Editing a minibinder against a transthyretin-like protein

The target is a transthyretin-like protein from Thalassophryne amazonica.

Target sequence: MVRTRNVFILQDAHGDPDTHCPLTVKILDAVKGTPAASVALKVSRKGADGEWTQITKGVTDTTGEVHNLVTEEAFTTGVYRVWFDTKTYWKNAGSTPFYEGADVVFEAHAEGHRHYTIALLISPFSYTTTTLFYETQH

Starting minibinder: SIEELIIEFHAKYSNGIEMSLRIDFNKGTIIFKANKPITLEDFEFFLKGFKEDLKYHIKEIEKYL

The predicted pose of the binder on its target:
């Protein structure tokens, strides 16, 4: 069996922090086949007036993720938008991208404490998003 | 274990084609949408993207198995 122990050595203690994150993201560079690091992102929630209010922001690490992006307390029932600055990523990589950015809009429900996992696969001229909505049982 | 699962995949391409796939394992439904007519080649490319995205989601789900 081949497992990469070093990627989780610091997190194998009790209380894995990612198991308590209601919203996780993973960004992949489709050209290189690697995680997309240093991609800025913003998470916004739709207010009663229909306007987007930013609740947090982050920048992806070398694994293409932002750890501890939001807390369960902050992630209440509502409509959310996650915007990714993919244009800056491609410009820094020397490519001319087609899109100004990528976004994912979804409705979160606090009942059941569902997990939301967004995978974003980017290229200069296309992108895909996959969102999983799931509930775990222990 | 995973009790409930919904997968929602969206693809946007520079030629203006947008496709989506929603799989609701709770209801047992699959819904595919495209914003304009597509070719088989467009659909195949869409599925390849879905396959790559799924590989990462499978790794996330494996944490709970």
């Amino acid at each position: 069996m081949v497992r990469t122990r070093n990627v989780f050595i610091l997190q194998d203690a009790h209380g894995d922090p990612d198991t308590h994150c209601p919203l996780t993201v993973k960004i992949l560079d489709a050209v290189k086949g690697t995680p997309a690091a240093s991609v800025a992102l913003k998470v916004s929630r739709k207010g009663a007036d229909g306007e987007w209010t930013q609740i947090t922001k982050g920048v992806t690490d070398t694994t293409g993720e932002v750890h501890n992006l939001v807390t369960e307390e902050a992630f209440t029932t509502g409509v959310y938008r996650v915007w990714f600055d993919t244009k800056t990523y491609w410009k820094n990589a020397g490519s001319t991208p087609f899109y100004e950015g990528a976004d994912v809009v979804f409705e979160a429900h606090a009942e059941g404490h569902r997990h939301y996992t967004i995978a974003l696969l980017i290229s200069p001229f296309s992108y895909t998003t996959t969102t999983l909505f799931y509930e775990t049982q222990h | 274990s995973i009790e409930e699962l919904i997968i929602e995949f969206h693809a946007k391409y520079s030629n203006g084609i947008e496709m989506s796939l929603r799989i609701d394992f709770n209801k047992g439904t699959i819904i595919f949408k495209a914003n304009k007519p597509i070719t088989l080649e467009d659909f195949e490319f869409f599925l390849k993207g879905f396959k790559e995205d799924l590989k990462y989601h499978i790794k996330e789900i494996e944490k709970y198995l």

All structures and binding effects here were computed, and confirming them would take experiments.

The first variant, p.Leu5Trp + p.Ala11Asn, ranked lower than the starting design, which stayed as the template. Binder Leu5, in the opening loop, had rested against target Leu132, and Ala11, in the first strand, against target Thr128. Both replacements were larger and may have crowded these contacts, but the variant had no reliable pose to show it.

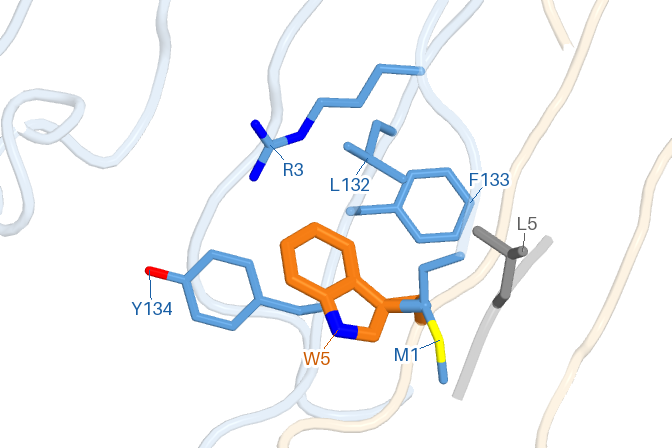
The p.Leu5Trp edit near target Leu132, Phe133 and Tyr134, with the old side chain gray, the new one orange and target residues blue. The close-ups each come from a single predicted structure, whose polar contacts are dashed; some don't hold up in repeat predictions, and the text doesn't count them.

With p.Glu8Gln + p.Asp53Glu, the ranking hardly moved, and the template was unchanged. In the binder's first strand, Gln8 kept the backbone hydrogen bond to target Thr131 but lost contact with Phe133. In the helix, Asp53 had hydrogen-bonded to target Thr128 and Thr130. The longer Glu53 did so too, while also reaching Ala119, Leu121 and Thr129. Touching more of the target brought no net gain here.

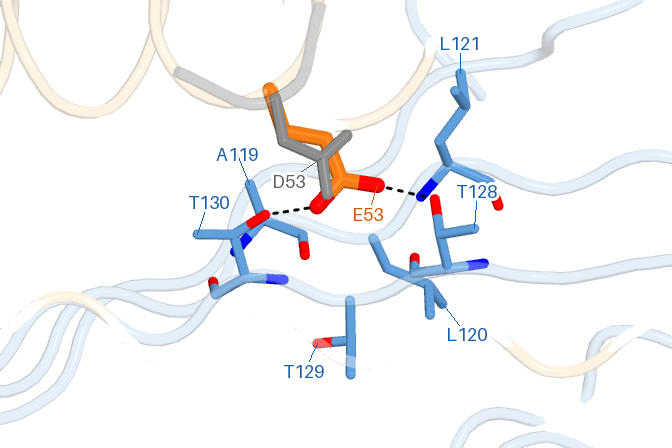
The p.Asp53Glu edit beside target Ala119, Leu121, Thr128 and Thr130.

The pair p.Asn26Leu + p.Ile61Lys was predicted to bind worse and was dropped. Binder Asn26 sat in a loop with no lasting target contact, whereas Ile61, in the helix, leaned on target Leu132. Placing a charge against that leucine could have been costly, though the loop edit might also have disturbed the binder. No dependable pose emerged.

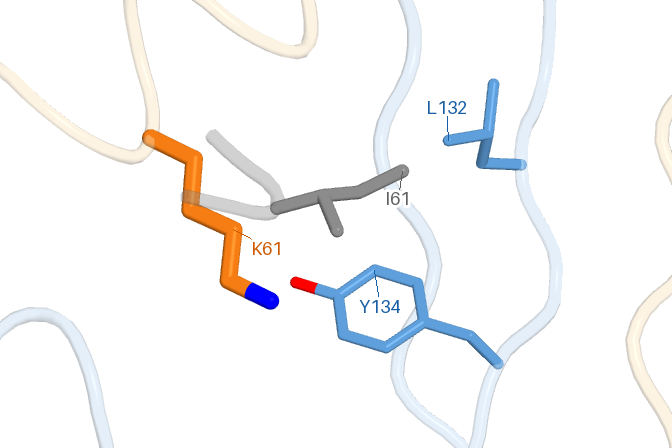
The p.Ile61Lys edit near target Leu132 and Tyr134, with the variant laid onto the earlier pose.

On its own, p.Ile7Tyr ranked worse and was discarded. Ile7, in the binder's first strand, had also lain against target Leu132. The tyrosine variant could not be placed with confidence, which suggests that a large ring with a polar tip was a poor substitute for the compact hydrocarbon side chain.

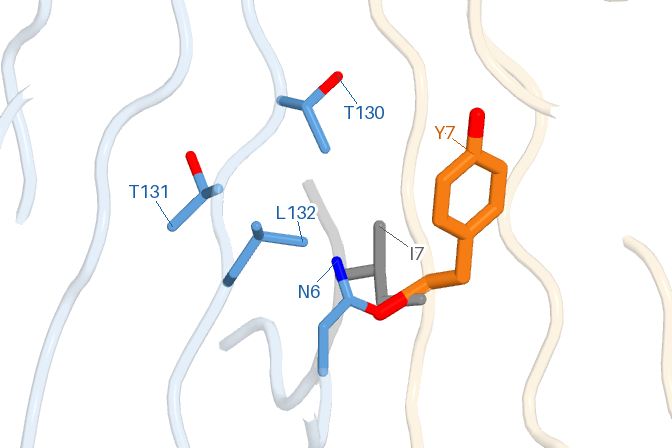
The p.Ile7Tyr edit near target Thr130, Thr131 and Leu132.

Next, p.Glu4Lys + p.Ser14Ala was predicted to bind better and became the template. In the binder's opening loop, Glu4 had formed a salt bridge with target Arg114 and a backbone hydrogen bond with Glu135, but its negative charge sat close to that of Glu135. Lys4 instead made a salt bridge with Glu135 and a backbone hydrogen bond to His113, which binder Ile6 now touched as well. Just past the first strand, Ala14 gave up the serine's side-chain bond to target Phe125 but kept the backbone pairing and the contacts with Phe98 and Phe125. Turning repulsion into attraction is a plausible explanation, although alanine may also have suited its aromatic neighbors.

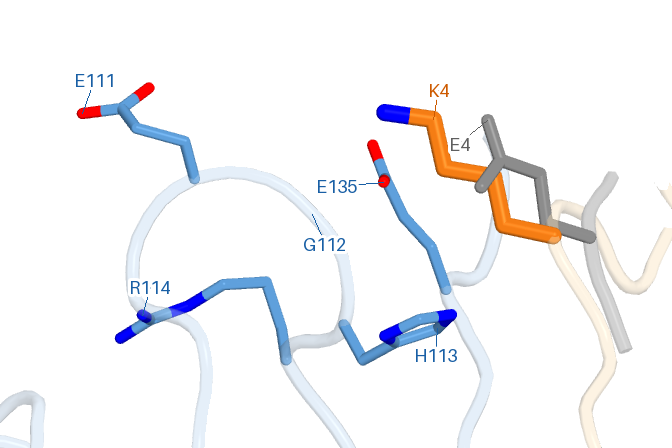
The p.Glu4Lys edit beside target His113, Arg114 and Glu135.

The variant p.Lys4Ala + p.Glu8Lys ranked lower and was set aside. Binder Ala4 lost the links to target His113 and Glu135 and only grazed Leu132 through Tyr134, while binder Ile6 slipped away from His113. Lys8 preserved the contacts with target Thr131 and Phe133. The visible losses point toward position 4, but the charge reversal at position 8 could have contributed.

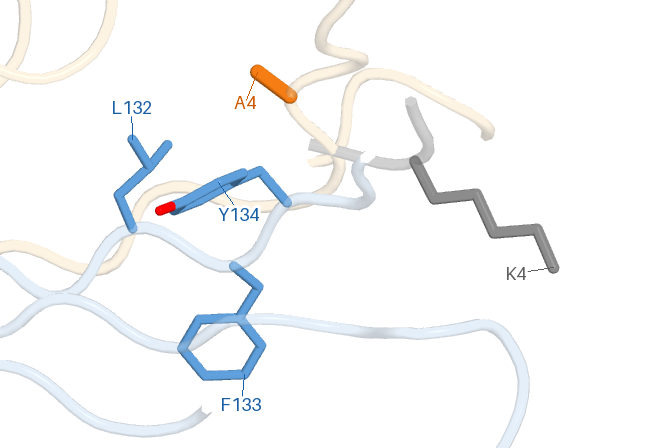
The p.Lys4Ala edit near target Leu132, Phe133 and Tyr134, with the old binder laid onto the new pose.

Combining p.Glu3Asp + p.Ile7Lys ranked worse, so neither edit was kept. In the binder's opening loop, Asp3 held its backbone pairing with target Glu135 but lost a hydrogen bond to Gln137. Lys7 lay against target Thr130 and Leu132, while binder Phe9 lost contact with Thr130, Asp53 with Thr128 and Ile61 with Leu132. A charge in this hydrophobic cluster may have unsettled the strand and helix together.

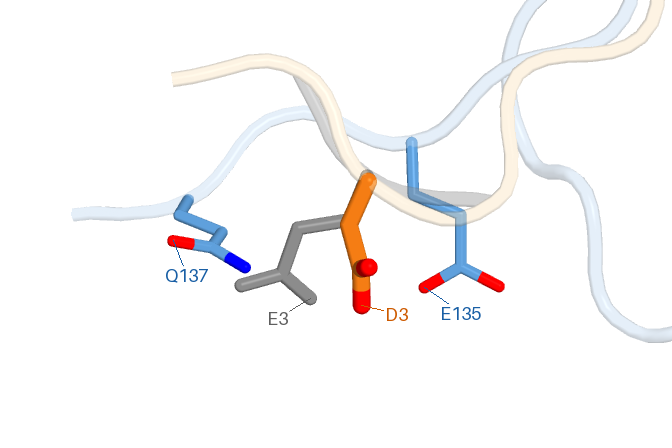
The p.Glu3Asp edit beside target Glu135 and Gln137.

For p.Tyr13Thr + p.His57Leu, the prediction was worse binding, and the template stood. At the end of the binder's first strand, Thr13 retained the tyrosine's contacts with target Tyr99 and Ser126. In the helix, His57 had hydrogen-bonded to target Thr117 and the backbone of Thr130. Leu57 filled a similar place but could make neither bond, and the pose shifted. Those bonds may have helped to position the helix.

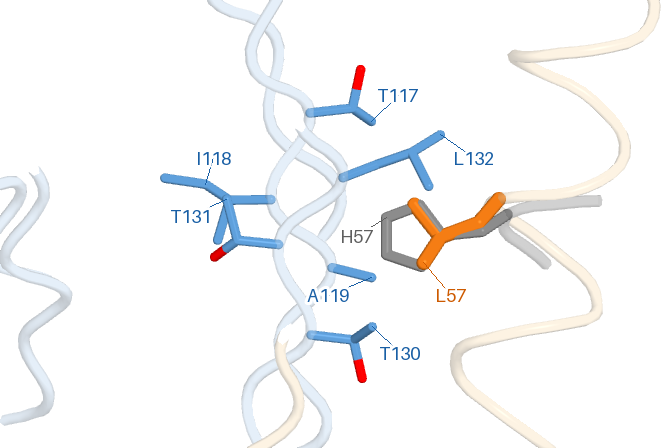
The p.His57Leu edit among target Thr117, Ala119, Thr130 and Leu132.

The single edit p.Ile2Tyr ranked lower and was not adopted. Near the start of the binder chain, Ile2 had nestled against target Tyr134. Tyr2 found no stable partner, and binder Tyr64, at the end of the helix, lost touch with target Thr136. The smaller isoleucine apparently fitted this end of the interface better.

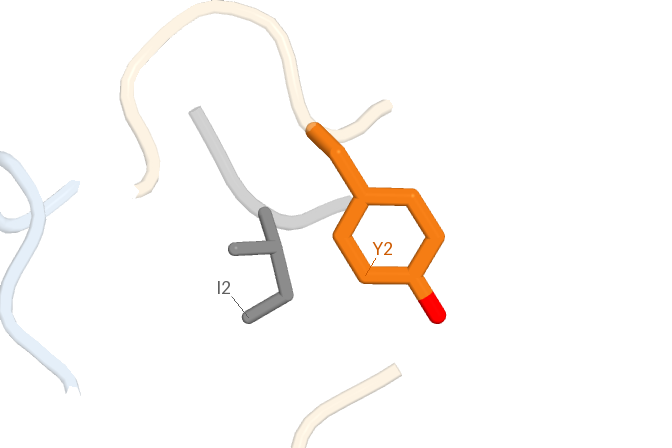
The p.Ile2Tyr edit, with the old binder laid onto the new pose and no target residue close enough to draw.

With p.Phe9Asn, the design ranked higher and took over as the template. Phe9, in the binder's first strand, had covered target Thr128 and Thr130. Asn9 instead hydrogen-bonded to Thr130 and the backbone of Thr129. The binder's helix gained contacts too: Phe50 met target Thr130, and Asp53 reached Ala119 and the Thr130 backbone. A smaller polar side chain probably suited the threonine hydroxyls and left the helix room to settle.

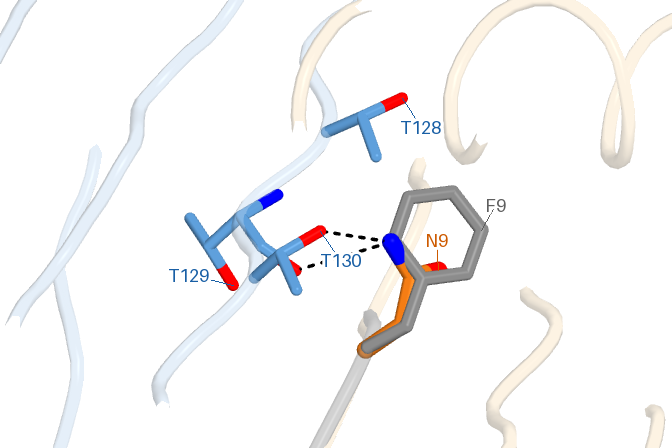
The p.Phe9Asn edit beside target Thr128, Thr129 and Thr130.

The edit p.Tyr13Val ranked about level with the template and was not carried forward. Binder Val13 kept the backbone hydrogen bond to target Tyr99 and the contact with Ser126. Binder Phe45 also reached Ser126, while Asp53 lost its bond to the target's Thr130 backbone. The ring at position 13 thus seemed dispensable, making p.His57Leu the likelier cause of the earlier drop, though threonine was never tried alone.

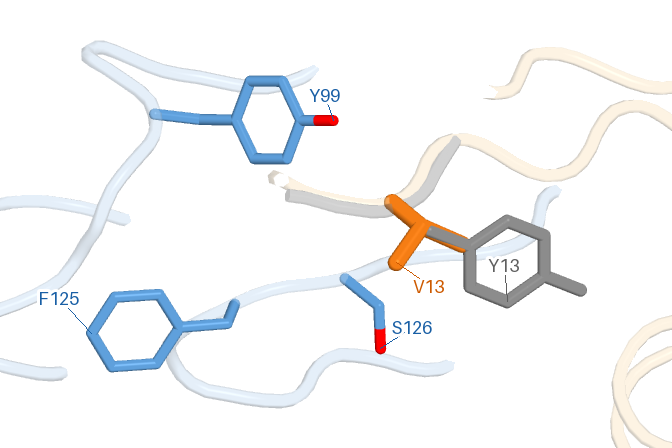
The p.Tyr13Val edit near target Tyr99, Phe125 and Ser126.

Predicted binding was essentially unchanged by p.Arg22Leu, and the template kept its arginine. In the binder's second strand, Arg22 had only brushed target Glu111, and Leu22 had no persistent contact. The opposite charges were probably too loosely paired to matter much.

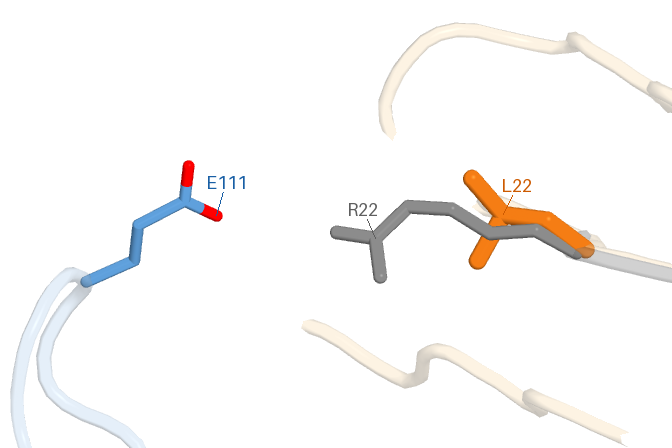
The p.Arg22Leu edit near target Glu111.

The helix edits p.Asp53Asn + p.Tyr56Phe were predicted to bind far better, and both entered the template. Binder Asn53 kept contact with target Ala119 and a hydrogen bond to Thr130, but traded a bond to the Thr130 backbone for bonds to the backbones of Ala119 and Thr128. Unlike aspartate, asparagine can donate hydrogen bonds to backbone carbonyls, and it has no charge to bury. Phe56 stayed against target Lys26 and let go of Ala119. Meanwhile binder Glu8 touched target Phe133, and Asn9 lost its bond to Thr129. The neutral amide offers an appealing explanation, since lengthening the acid had done little, but removing the tyrosine hydroxyl may share the credit.

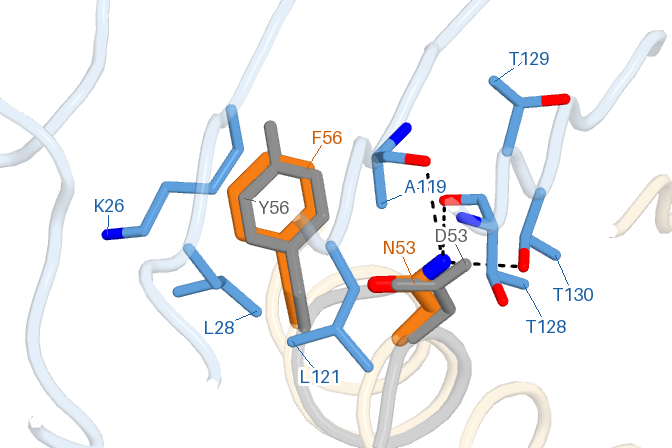
The p.Asp53Asn + p.Tyr56Phe edits near target Lys26, Ala119, Thr128 and Thr130.

The variant p.Lys4Tyr + p.Phe56Glu ranked far lower and was abandoned. Binder Tyr4 gave up target His113 and the Glu135 salt bridge, instead meeting Glu107, Tyr116, Leu132 and Phe133, and binder Glu3 lost contact with target Gln137. Glu56 left target Lys26 for Leu121, with no salt bridge to the lysine. Either the rearranged opening loop or an acid against a hydrophobic side chain could have been responsible.

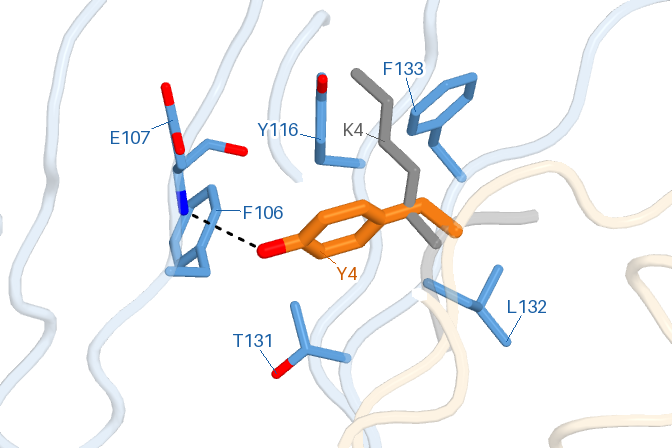
The p.Lys4Tyr edit near target Glu107, Tyr116, Leu132 and Phe133, with the old binder laid onto the new pose.

Introducing p.Asn9Ser + p.Phe45Met made little difference to the ranking, so the template remained. Binder Ser9 kept the hydrogen bond to target Thr130 and added one to the Thr129 backbone, while binder Glu8 lost contact with target Phe133. Neither side chain at helix position 45 engaged the target consistently. Position 9 appeared to accept either small polar residue.

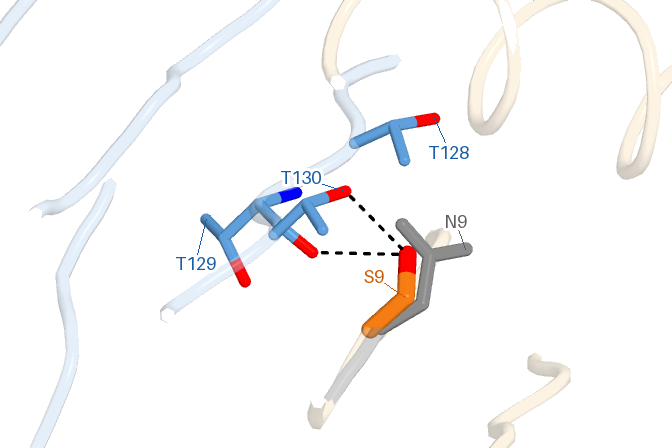
The p.Asn9Ser edit beside target Thr128, Thr129 and Thr130.

The opening-loop pair p.Glu3Gln + p.Leu5Ile ranked about the same and was not retained. Binder Gln3 removed a negative charge near target Glu135 while keeping the backbone pairing and the contact with Gln137. Ile5 only skimmed target Leu132, where leucine had sat firmly. A small gain and a small loss may have cancelled, or neither edit mattered much.

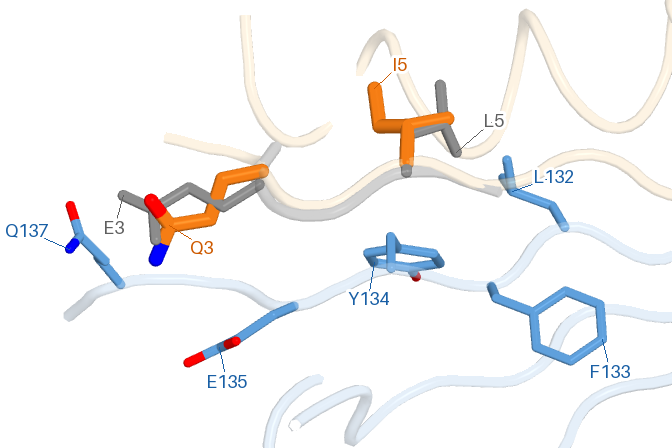
The p.Glu3Gln + p.Leu5Ile edits near target Leu132, Glu135 and Gln137.

The best design carried p.Glu4Lys + p.Phe9Asn + p.Ser14Ala + p.Asp53Asn + p.Tyr56Phe. It ranked far higher than the starting design, and its interface was predicted with confidence.

Final sequence: SIEKLIIENHAKYANGIEMSLRIDFNKGTIIFKANKPITLEDFEFFLKGFKENLKFHIKEIEKYL

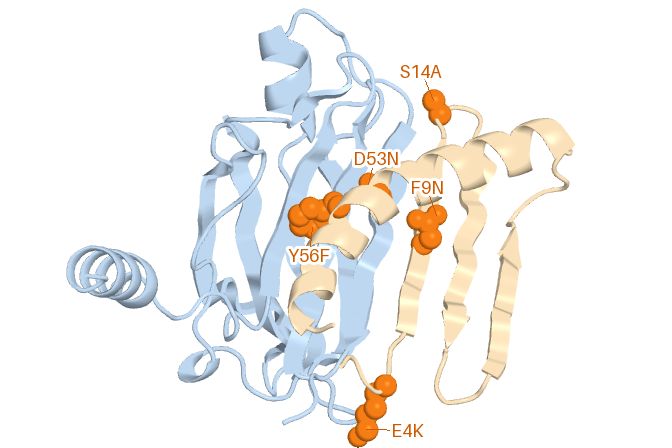
The final complex, with the target pale blue, the binder pale orange and side chains that differ from the start as orange spheres.

The predictions favored a binder whose opening loop and first strand paired, backbone to backbone, along target Phe125 to Gln137, with a helix lying alongside. Around target Leu132 and Tyr134, they favored aliphatic side chains at binder positions 2, 5, 7 and 61. Aromatic replacements or lysines tried there all came with lower rankings, although only the tyrosines at 2 and 7 were tested alone.

Around target Thr117, Ala119, Thr128 and Thr130, the predictions favored neutral hydrogen-bonding side chains: asparagine or serine rather than phenylalanine at binder position 9, asparagine at 53 and histidine at 57. The best design also placed Lys4 by target Glu135, Ala14 by target Phe98 and Phe125, and Phe56 against target Lys26, while binder positions 13, 22 and 45 tolerated change. Apart from p.Phe9Asn, the gains came in pairs, so individual credit remains uncertain. On the same tentative footing, the predictions argued against giving up the lysine at 4, putting an acid at 56 or removing the hydrogen bonds at 57.